Reading a nanobody's interface with a RelE/ParE family toxin

The starting design is a 117-residue nanobody modelled against a type II toxin-antitoxin system RelE/ParE family toxin from Bacteroidota.

Target sequence: MIVSFGHKGLKSFFEKGDSKRLNSSHVEKIRNILARLSSAKDLRDMNYPGSNLHPLKKPPFRGFYSVNVSGNYRIVFRFENGDAYDVDYLDTH

Starting nanobody: QVQLQESGGGLVQAGGSLRLSCAASGSLSSGYAMGWYRQAPGKQRELVAVIHDGRIWYADSVKGRFTISRDNAKNTVYLQMDSLRPEDTAVYYCNAGYIFDDDLEYWGQGTQVTVSS

A model of the two together, with the target as the first chain:
Amino acid sequence: MIVSFGHKGLKSFFEKGDSKRLNSSHVEKIRNILARLSSAKDLRDMNYPGSNLHPLKKPPFRGFYSVNVSGNYRIVFRFENGDAYDVDYLDTH
Amino acid sequence: QVQLQESGGGLVQAGGSLRLSCAASGSLSSGYAMGWYRQAPGKQRELVAVIHDGRIWYADSVKGRFTISRDNAKNTVYLQMDSLRPEDTAVYYCNAGYIFDDDLEYWGQGTQVTVSS
């Protein structure tokens, strides 16, 4: 279950379907990633083909995991006991 | 090549304030977090503060006294240091580290901050 967001546009999209703050070319991928994350029972459910699931080691993202959206964009999150926290959307170029 | 240049260090009395600046030259992608480390004589280097796209982290020892900020137009990060204490005395280093690869990082030369009692 997704408990909290670190990104207001991502929160608005997940809760209300409002994609105005997101890259329009990523909306379908983001929808699919959030659906997987919301239903994930353990972290391995996020290790699907193309996700490049891996931990982040440095602040401000120490303790987060990263999955690919597209190109230079990532979804990052904390994961504990089947729940996702501080779900965020990053541009990495 | 990216180069980081610190400025703003100096000698200040306890309770005083200093503002450090770090200007980045060259191209630095949005995937880099920028921040400050410090190293006191005889101690290991420690992370003080880091910022990425408005997301901020502080060491407990400086929370409430130090403020990190970034001016994207000037490609510059700042550390406002208030209520300075003698234990804040150190060389302060600017760092830019790629959030998805620990090996991709840049360091400044360091600037001395000395807080007298």

Residues are numbered sequentially along each chain, not by an antibody scheme. CDR1 meets the target's C-terminal residues, Asp91 to His93. CDR2 and framework Leu47 cover the target's Pro59, Pro60 and Phe61 loop, while CDR3 rests Phe100 against its strands. All structures and binding effects here are computed, and none is measured.

Suppose the budget covers only variants predicted to bind better. Does S29G qualify? It doesn't; predicted binding is flat. Ser29 in CDR1 packs against the target's His93, which glycine only grazes, so that contact seems to be worth little. The starting design remains the current lead.

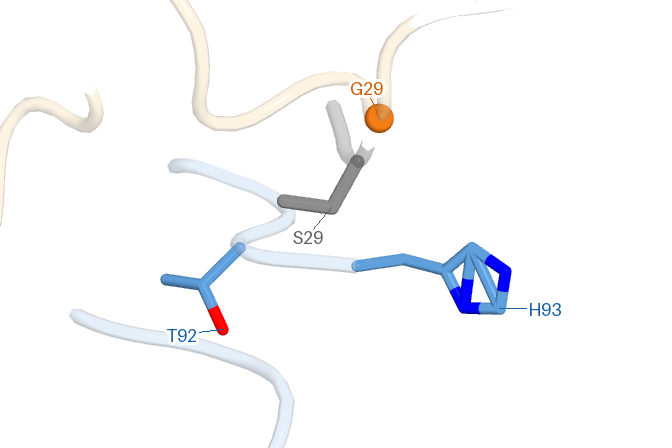
S29G beside target Thr92 and His93, with the old side chain gray, the new one orange and target residues blue. Here and below, any dashes link polar atoms that lie close in one sampled model; the text goes by what most predictions agree on, which may be fewer bonds.

Is D102Q likely to make the binder stickier? No, it is likely unchanged. Asp102 in CDR3 lies against the target's Lys57 and Lys58, forming a salt bridge with Lys57. Neutral glutamine trades these for a backbone hydrogen bond to Lys58, suggesting the charge is dispensable. The mutation is not kept.

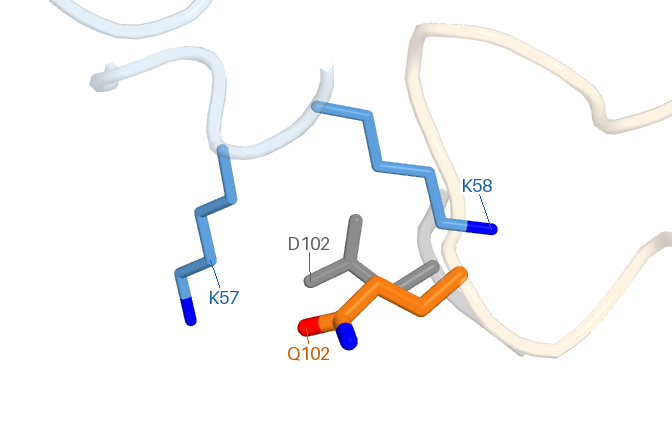
D102Q with target Lys57 and Lys58.

How would binding shift with D102P? It would probably strengthen. Proline also gives up the salt bridge and makes the backbone bond to the target's Lys58, but it packs on that lysine too, and binder Arg55 gains contact with target Phe64. Since glutamine brings no gain, proline's packing or its stiffening of the loop may be responsible. This becomes the current lead.

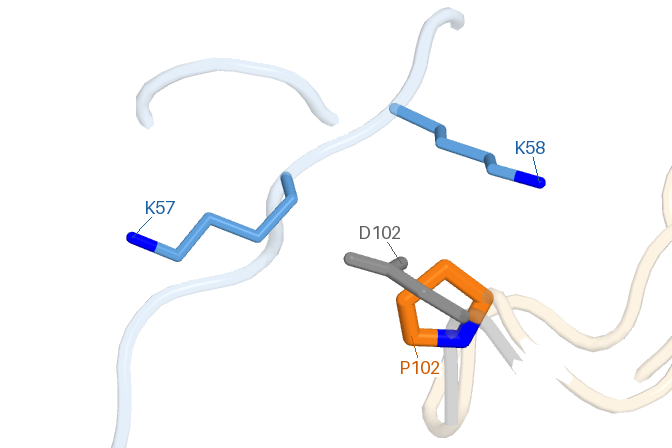
D102P with target Lys57 and Lys58.

Assume S29G and Y98H are introduced together. Is binding predicted to drop? No, it is predicted to rise. In CDR3, Tyr98 only brushes the target's Thr92 in the current lead, whereas the smaller histidine packs on it and hydrogen-bonds to its backbone. Gly29 loses serine's bonds to the target backbone, but binder Gly31 gains a backbone bond with His93.

S29G alone was neutral earlier, which hints at histidine, although this step cannot separate the two. Both are carried forward.

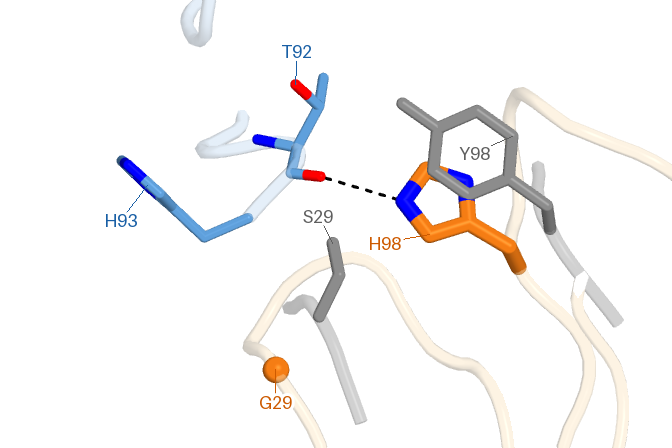
Y98H and S29G with target Thr92 and His93.

Does R55W earn a place in the budget? It doesn't; computed binding stays level. Arg55 in CDR2 packs on the target's Pro60, Phe61 and Phe64 and forms salt bridges with Asp86 and Asp88. Tryptophan keeps that packing, adds Gly6 and Asp86, and hydrogen-bonds to Asp88, perhaps offsetting the lost charge. Arginine stays.

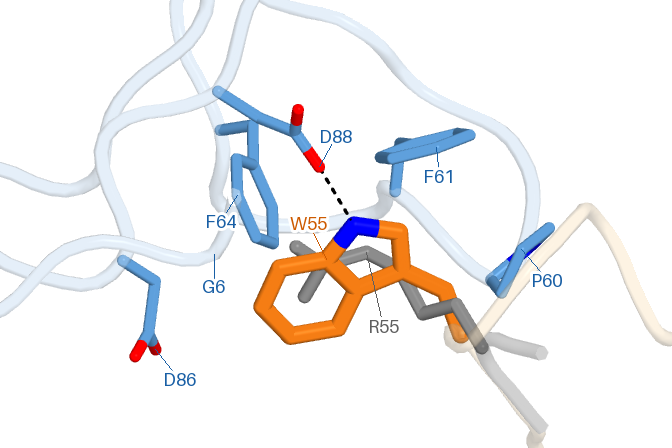
R55W with target Gly6, Pro60, Phe61, Phe64, Asp86 and Asp88.

Are R55N and I99V together likely to make the binder stickier? No, likely far less sticky. Asn55 hydrogen-bonds to the target's Asp88 but loses both salt bridges and no longer reaches Phe64. Val99 in CDR3 still touches target Phe61, as isoleucine does. Shorter side chains may cover this hydrophobic patch less well, but neither mutation can be singled out.

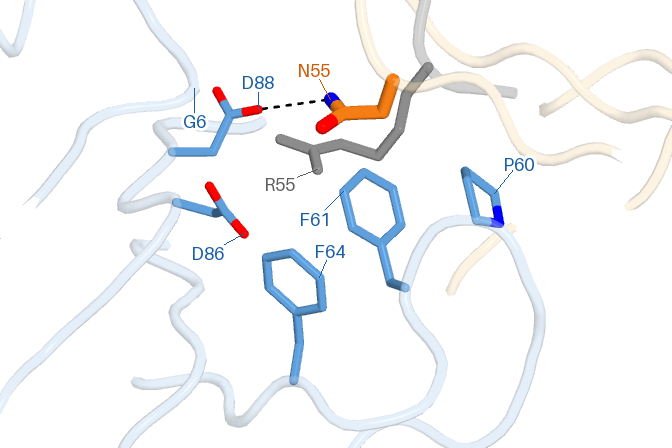
R55N with target Pro60, Phe61, Phe64, Asp86 and Asp88.

What would S30R do to binding? It would probably strengthen it. Ser30 in CDR1 hydrogen-bonds to the backbone of the target's Asp91. Arginine replaces that bond with a salt bridge, while still packing on Asp91 and keeping the backbone bond with His93. A long, positive side chain appears to suit this acidic spot, and it joins the current lead.

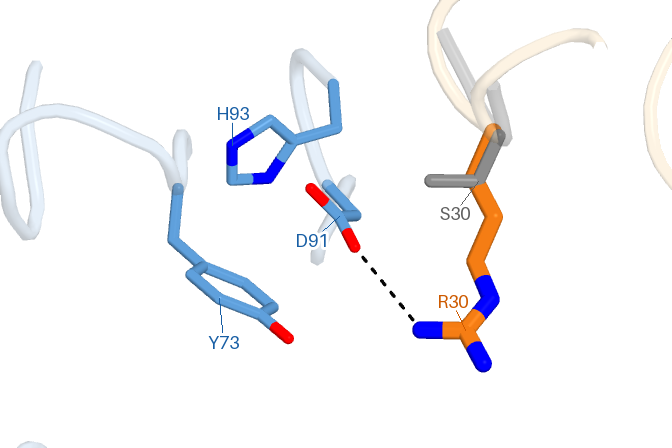
S30R with target Tyr73, Asp91 and His93.

With G31Y, is binding predicted to drop? Yes, sharply. Gly31 in CDR1 makes backbone-to-backbone hydrogen bonds with the target's Asp91 and His93. The tyrosine variant cannot be placed reliably, so its contacts are unknown. A bulky ring may prevent the backbones from coming this close.

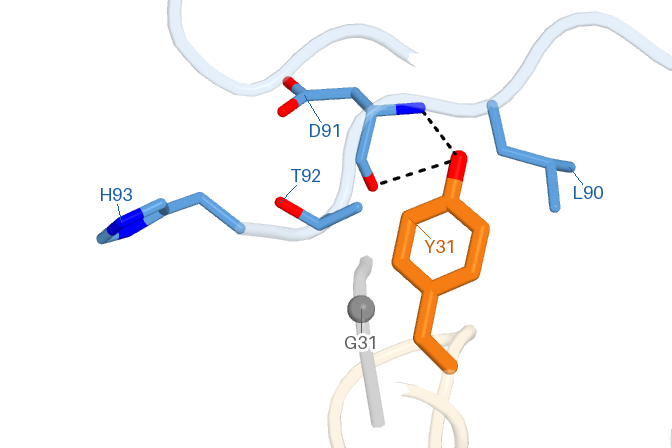
G31Y with target Leu90, Asp91, Thr92 and His93.

Would R55L qualify as an improvement worth funding? It wouldn't; predicted binding is about the same. Leucine loses both salt bridges yet still packs on the target's Pro60, Phe61 and Phe64, while binder Arg30 picks up a salt bridge with Asp88. Together with tryptophan, this suggests that covering the patch matters more than charge at position 55. The current lead is unchanged.

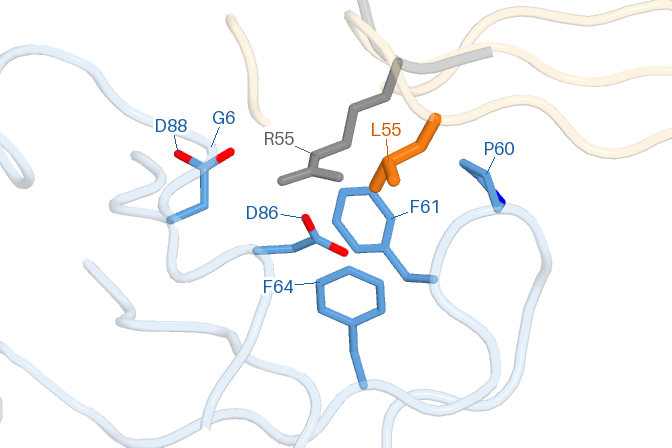
R55L with target Pro60, Phe61, Phe64, Asp86 and Asp88.

Should G31D with Y32L make the binder stickier? No, it is likely far less sticky. In the current lead, Gly31 pairs with the target's backbone and its CDR1 neighbour Tyr32 just grazes His93. The variant has no dependable modelled position, so any explanation is tentative. Aspartate could crowd the pairing or repel target Asp91, and leucine may also contribute.

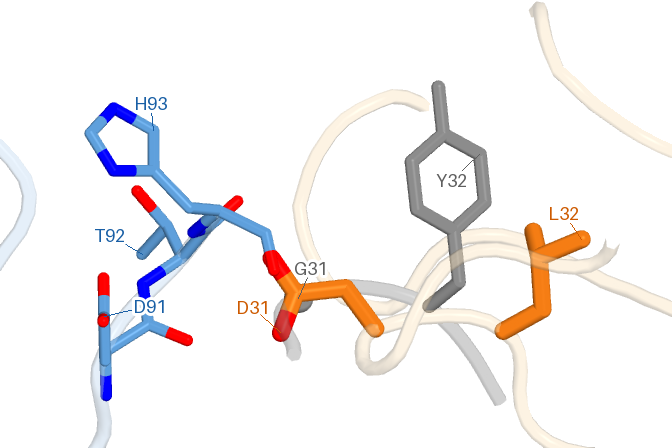
G31D and Y32L with target Asp91, Thr92 and His93.

How would binding shift if the binder took on Y32S and V50S? It would likely weaken greatly. Ser32 makes no lasting target contact, though tyrosine makes little. In CDR2, Val50 packs on the target's Pro59 and Pro60, while serine reaches only Pro59, and binder Trp57 loses Pro59. A small polar residue plausibly suits these nonpolar rings poorly, but the two effects are not separated.

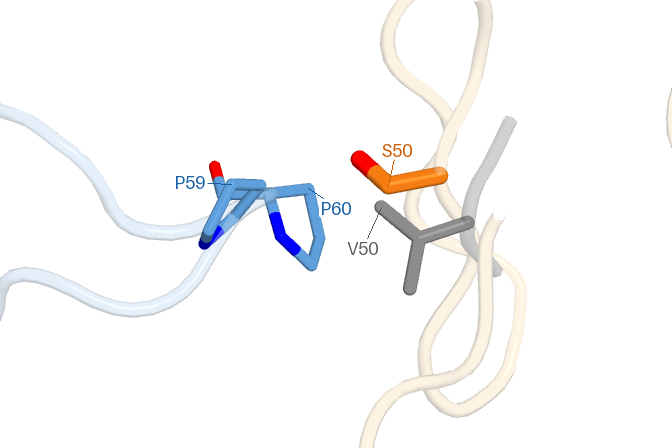
V50S with target Pro59 and Pro60.

Assume G29Q and A33Q are introduced. Is binding predicted to fall? Yes, by a large margin. Both CDR1 positions go from slight contact to closer contact: Gln29 packs on the target's His93, and Gln33 hydrogen-bonds to the backbone of Pro59. Binder Arg30, however, loses its backbone bond with His93. The added bulk may displace the loop, though the contacts do not fully explain the drop.

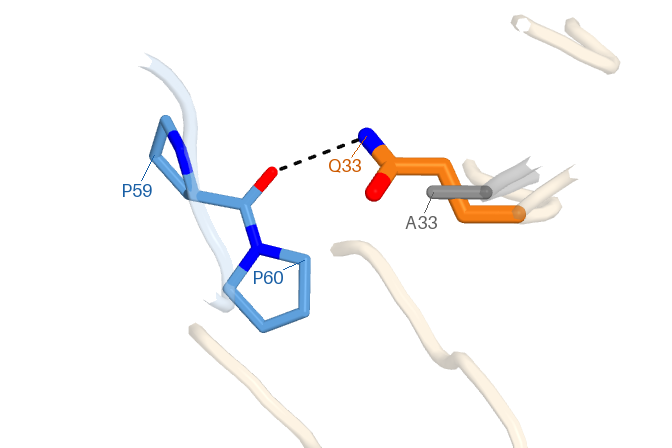
A33Q with target Pro59 and Pro60.

On a budget reserved for improvements, does W57S qualify? It doesn't; predicted binding goes down. Trp57 in CDR2 packs on the target's Pro59 and Pro60, and serine keeps only Pro60. Aromatic rings stack well on proline, so the lost surface probably matters. A new salt bridge from binder Glu105 to target Lys58 does not make up the difference.

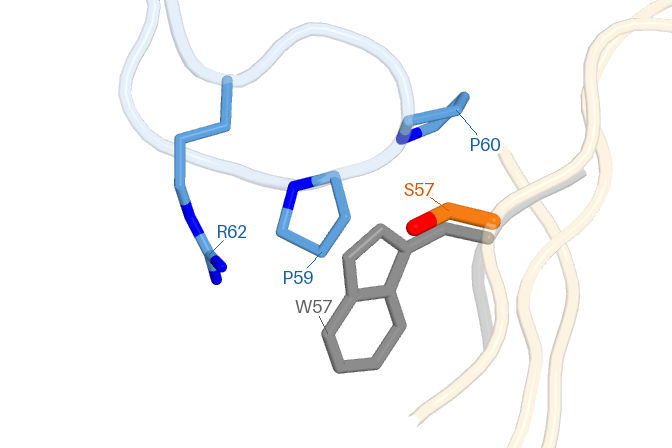
W57S with target Pro59, Pro60 and Arg62.

Is R30G with F100W likely to be stickier? No, likely much less sticky. Gly30 loses the salt bridge to the target's Asp91 and the backbone bond with His93. Phe100 in CDR3 sits among target Leu56, Arg74, Val76, Leu90 and Thr92, and tryptophan loses Val76 while adding a hydrogen bond to Ser66. Removing arginine is a plausible cause, but the larger ring may also fit poorly.

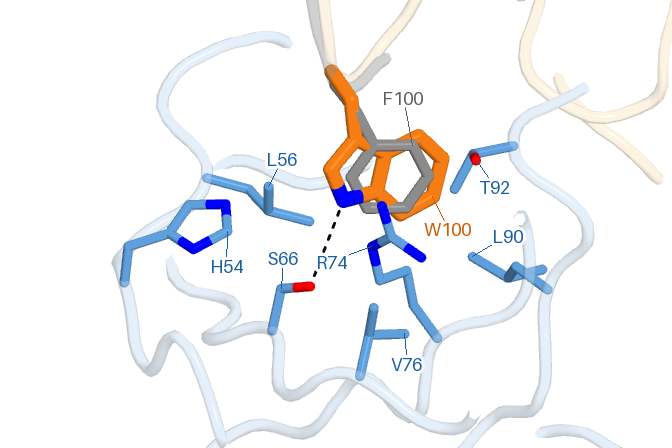
F100W with target Leu56, Ser66, Arg74, Val76, Leu90 and Thr92.

Where would H52E and R55Y take binding? It would probably weaken a great deal. Glu52 in CDR2 touches the target's Phe61, as histidine does. Tyr55 trades the salt bridges for a hydrogen bond to Asp88 and keeps the hydrophobic packing. Binder Asp53 now lies near Asp88, and Gly31 loses both backbone bonds. Adding an acid while removing a base may create repulsion at this acidic edge.

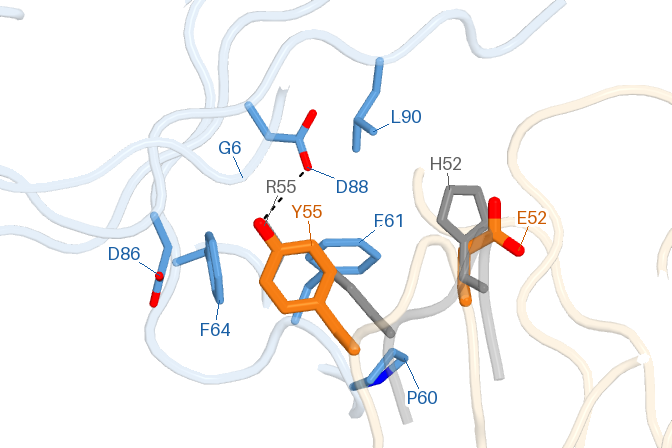
R55Y and H52E with target Pro60, Phe61, Phe64, Asp86, Asp88 and Leu90.

Given R30Y and G31D, is binding predicted to drop? Yes, steeply. Tyr30 packs on the target's Leu90 and Asp91 but cannot form a salt bridge. Asp31 touches Thr92 without glycine's backbone bonds, and binder His98 loses its hold on Thr92. Either mutation could contribute, though every variant replacing Gly31 has fared badly.

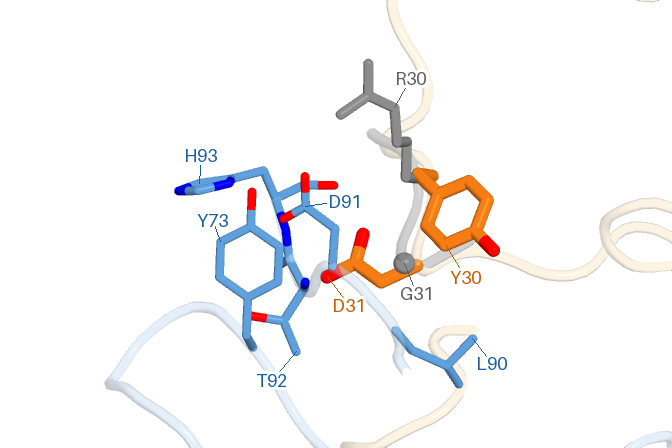
R30Y and G31D with target Leu90, Asp91, Thr92 and His93.

Does H52W merit a share of the budget? It doesn't; predicted binding falls far. Tryptophan extends histidine's contact with the target's Phe61 to Pro60 and Leu90, but binder Arg30 shifts and Gly31 loses both backbone bonds. The larger ring seems to gain local packing at the cost of CDR1's seating.

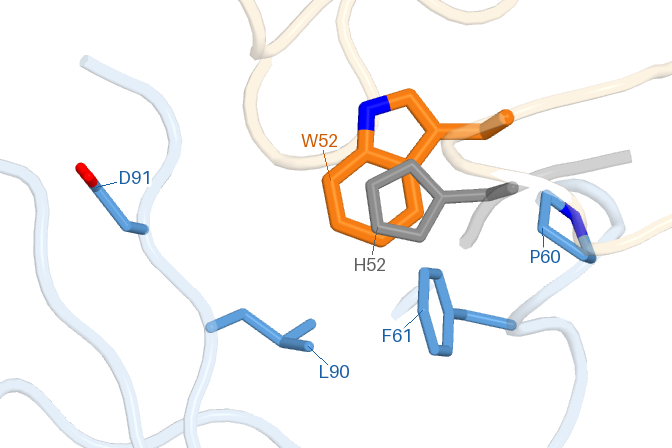
H52W with target Pro60, Phe61, Leu90 and Asp91.

The best design overall carries S29G, S30R, Y98H and D102P. It is predicted to bind far better than the start, with a confidently modelled interface.

Final nanobody: QVQLQESGGGLVQAGGSLRLSCAASGSLGRGYAMGWYRQAPGKQRELVAVIHDGRIWYADSVKGRFTISRDNAKNTVYLQMDSLRPEDTAVYYCNAGHIFDPDLEYWGQGTQVTVSS

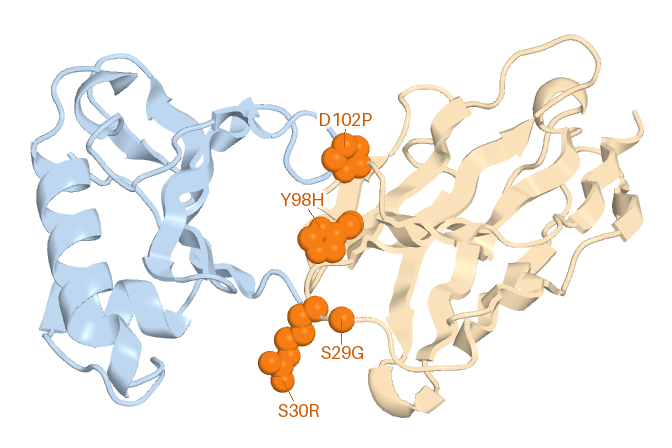
The final complex, with the target pale blue, the binder pale orange and side chains that differ from the start as orange spheres.

The predictions favor a binder that lies close against the target's C-terminus, with a positive Arg30 at Asp91, Gly31 pairing backbone to backbone, and His98 on Thr92. They favor nonpolar cover for the target's Pro59 to Phe61 loop from Leu47, Val50, Trp57 and Ile99, with a moderately sized His52. Position 55 accepts arginine, leucine or tryptophan, all of which reach target Phe64. Phe100 sits in the patch around target Leu56 and Val76, and proline is preferred at 102.

They disfavor replacing Gly31, enlarging His52 to tryptophan and shrinking Trp57 to serine. Less certainly, because the evidence comes from paired mutations, they argue against acids near the target's aspartates and small polar residues on its hydrophobic loop. Extra contacts appear to be a poor trade when they unseat CDR1.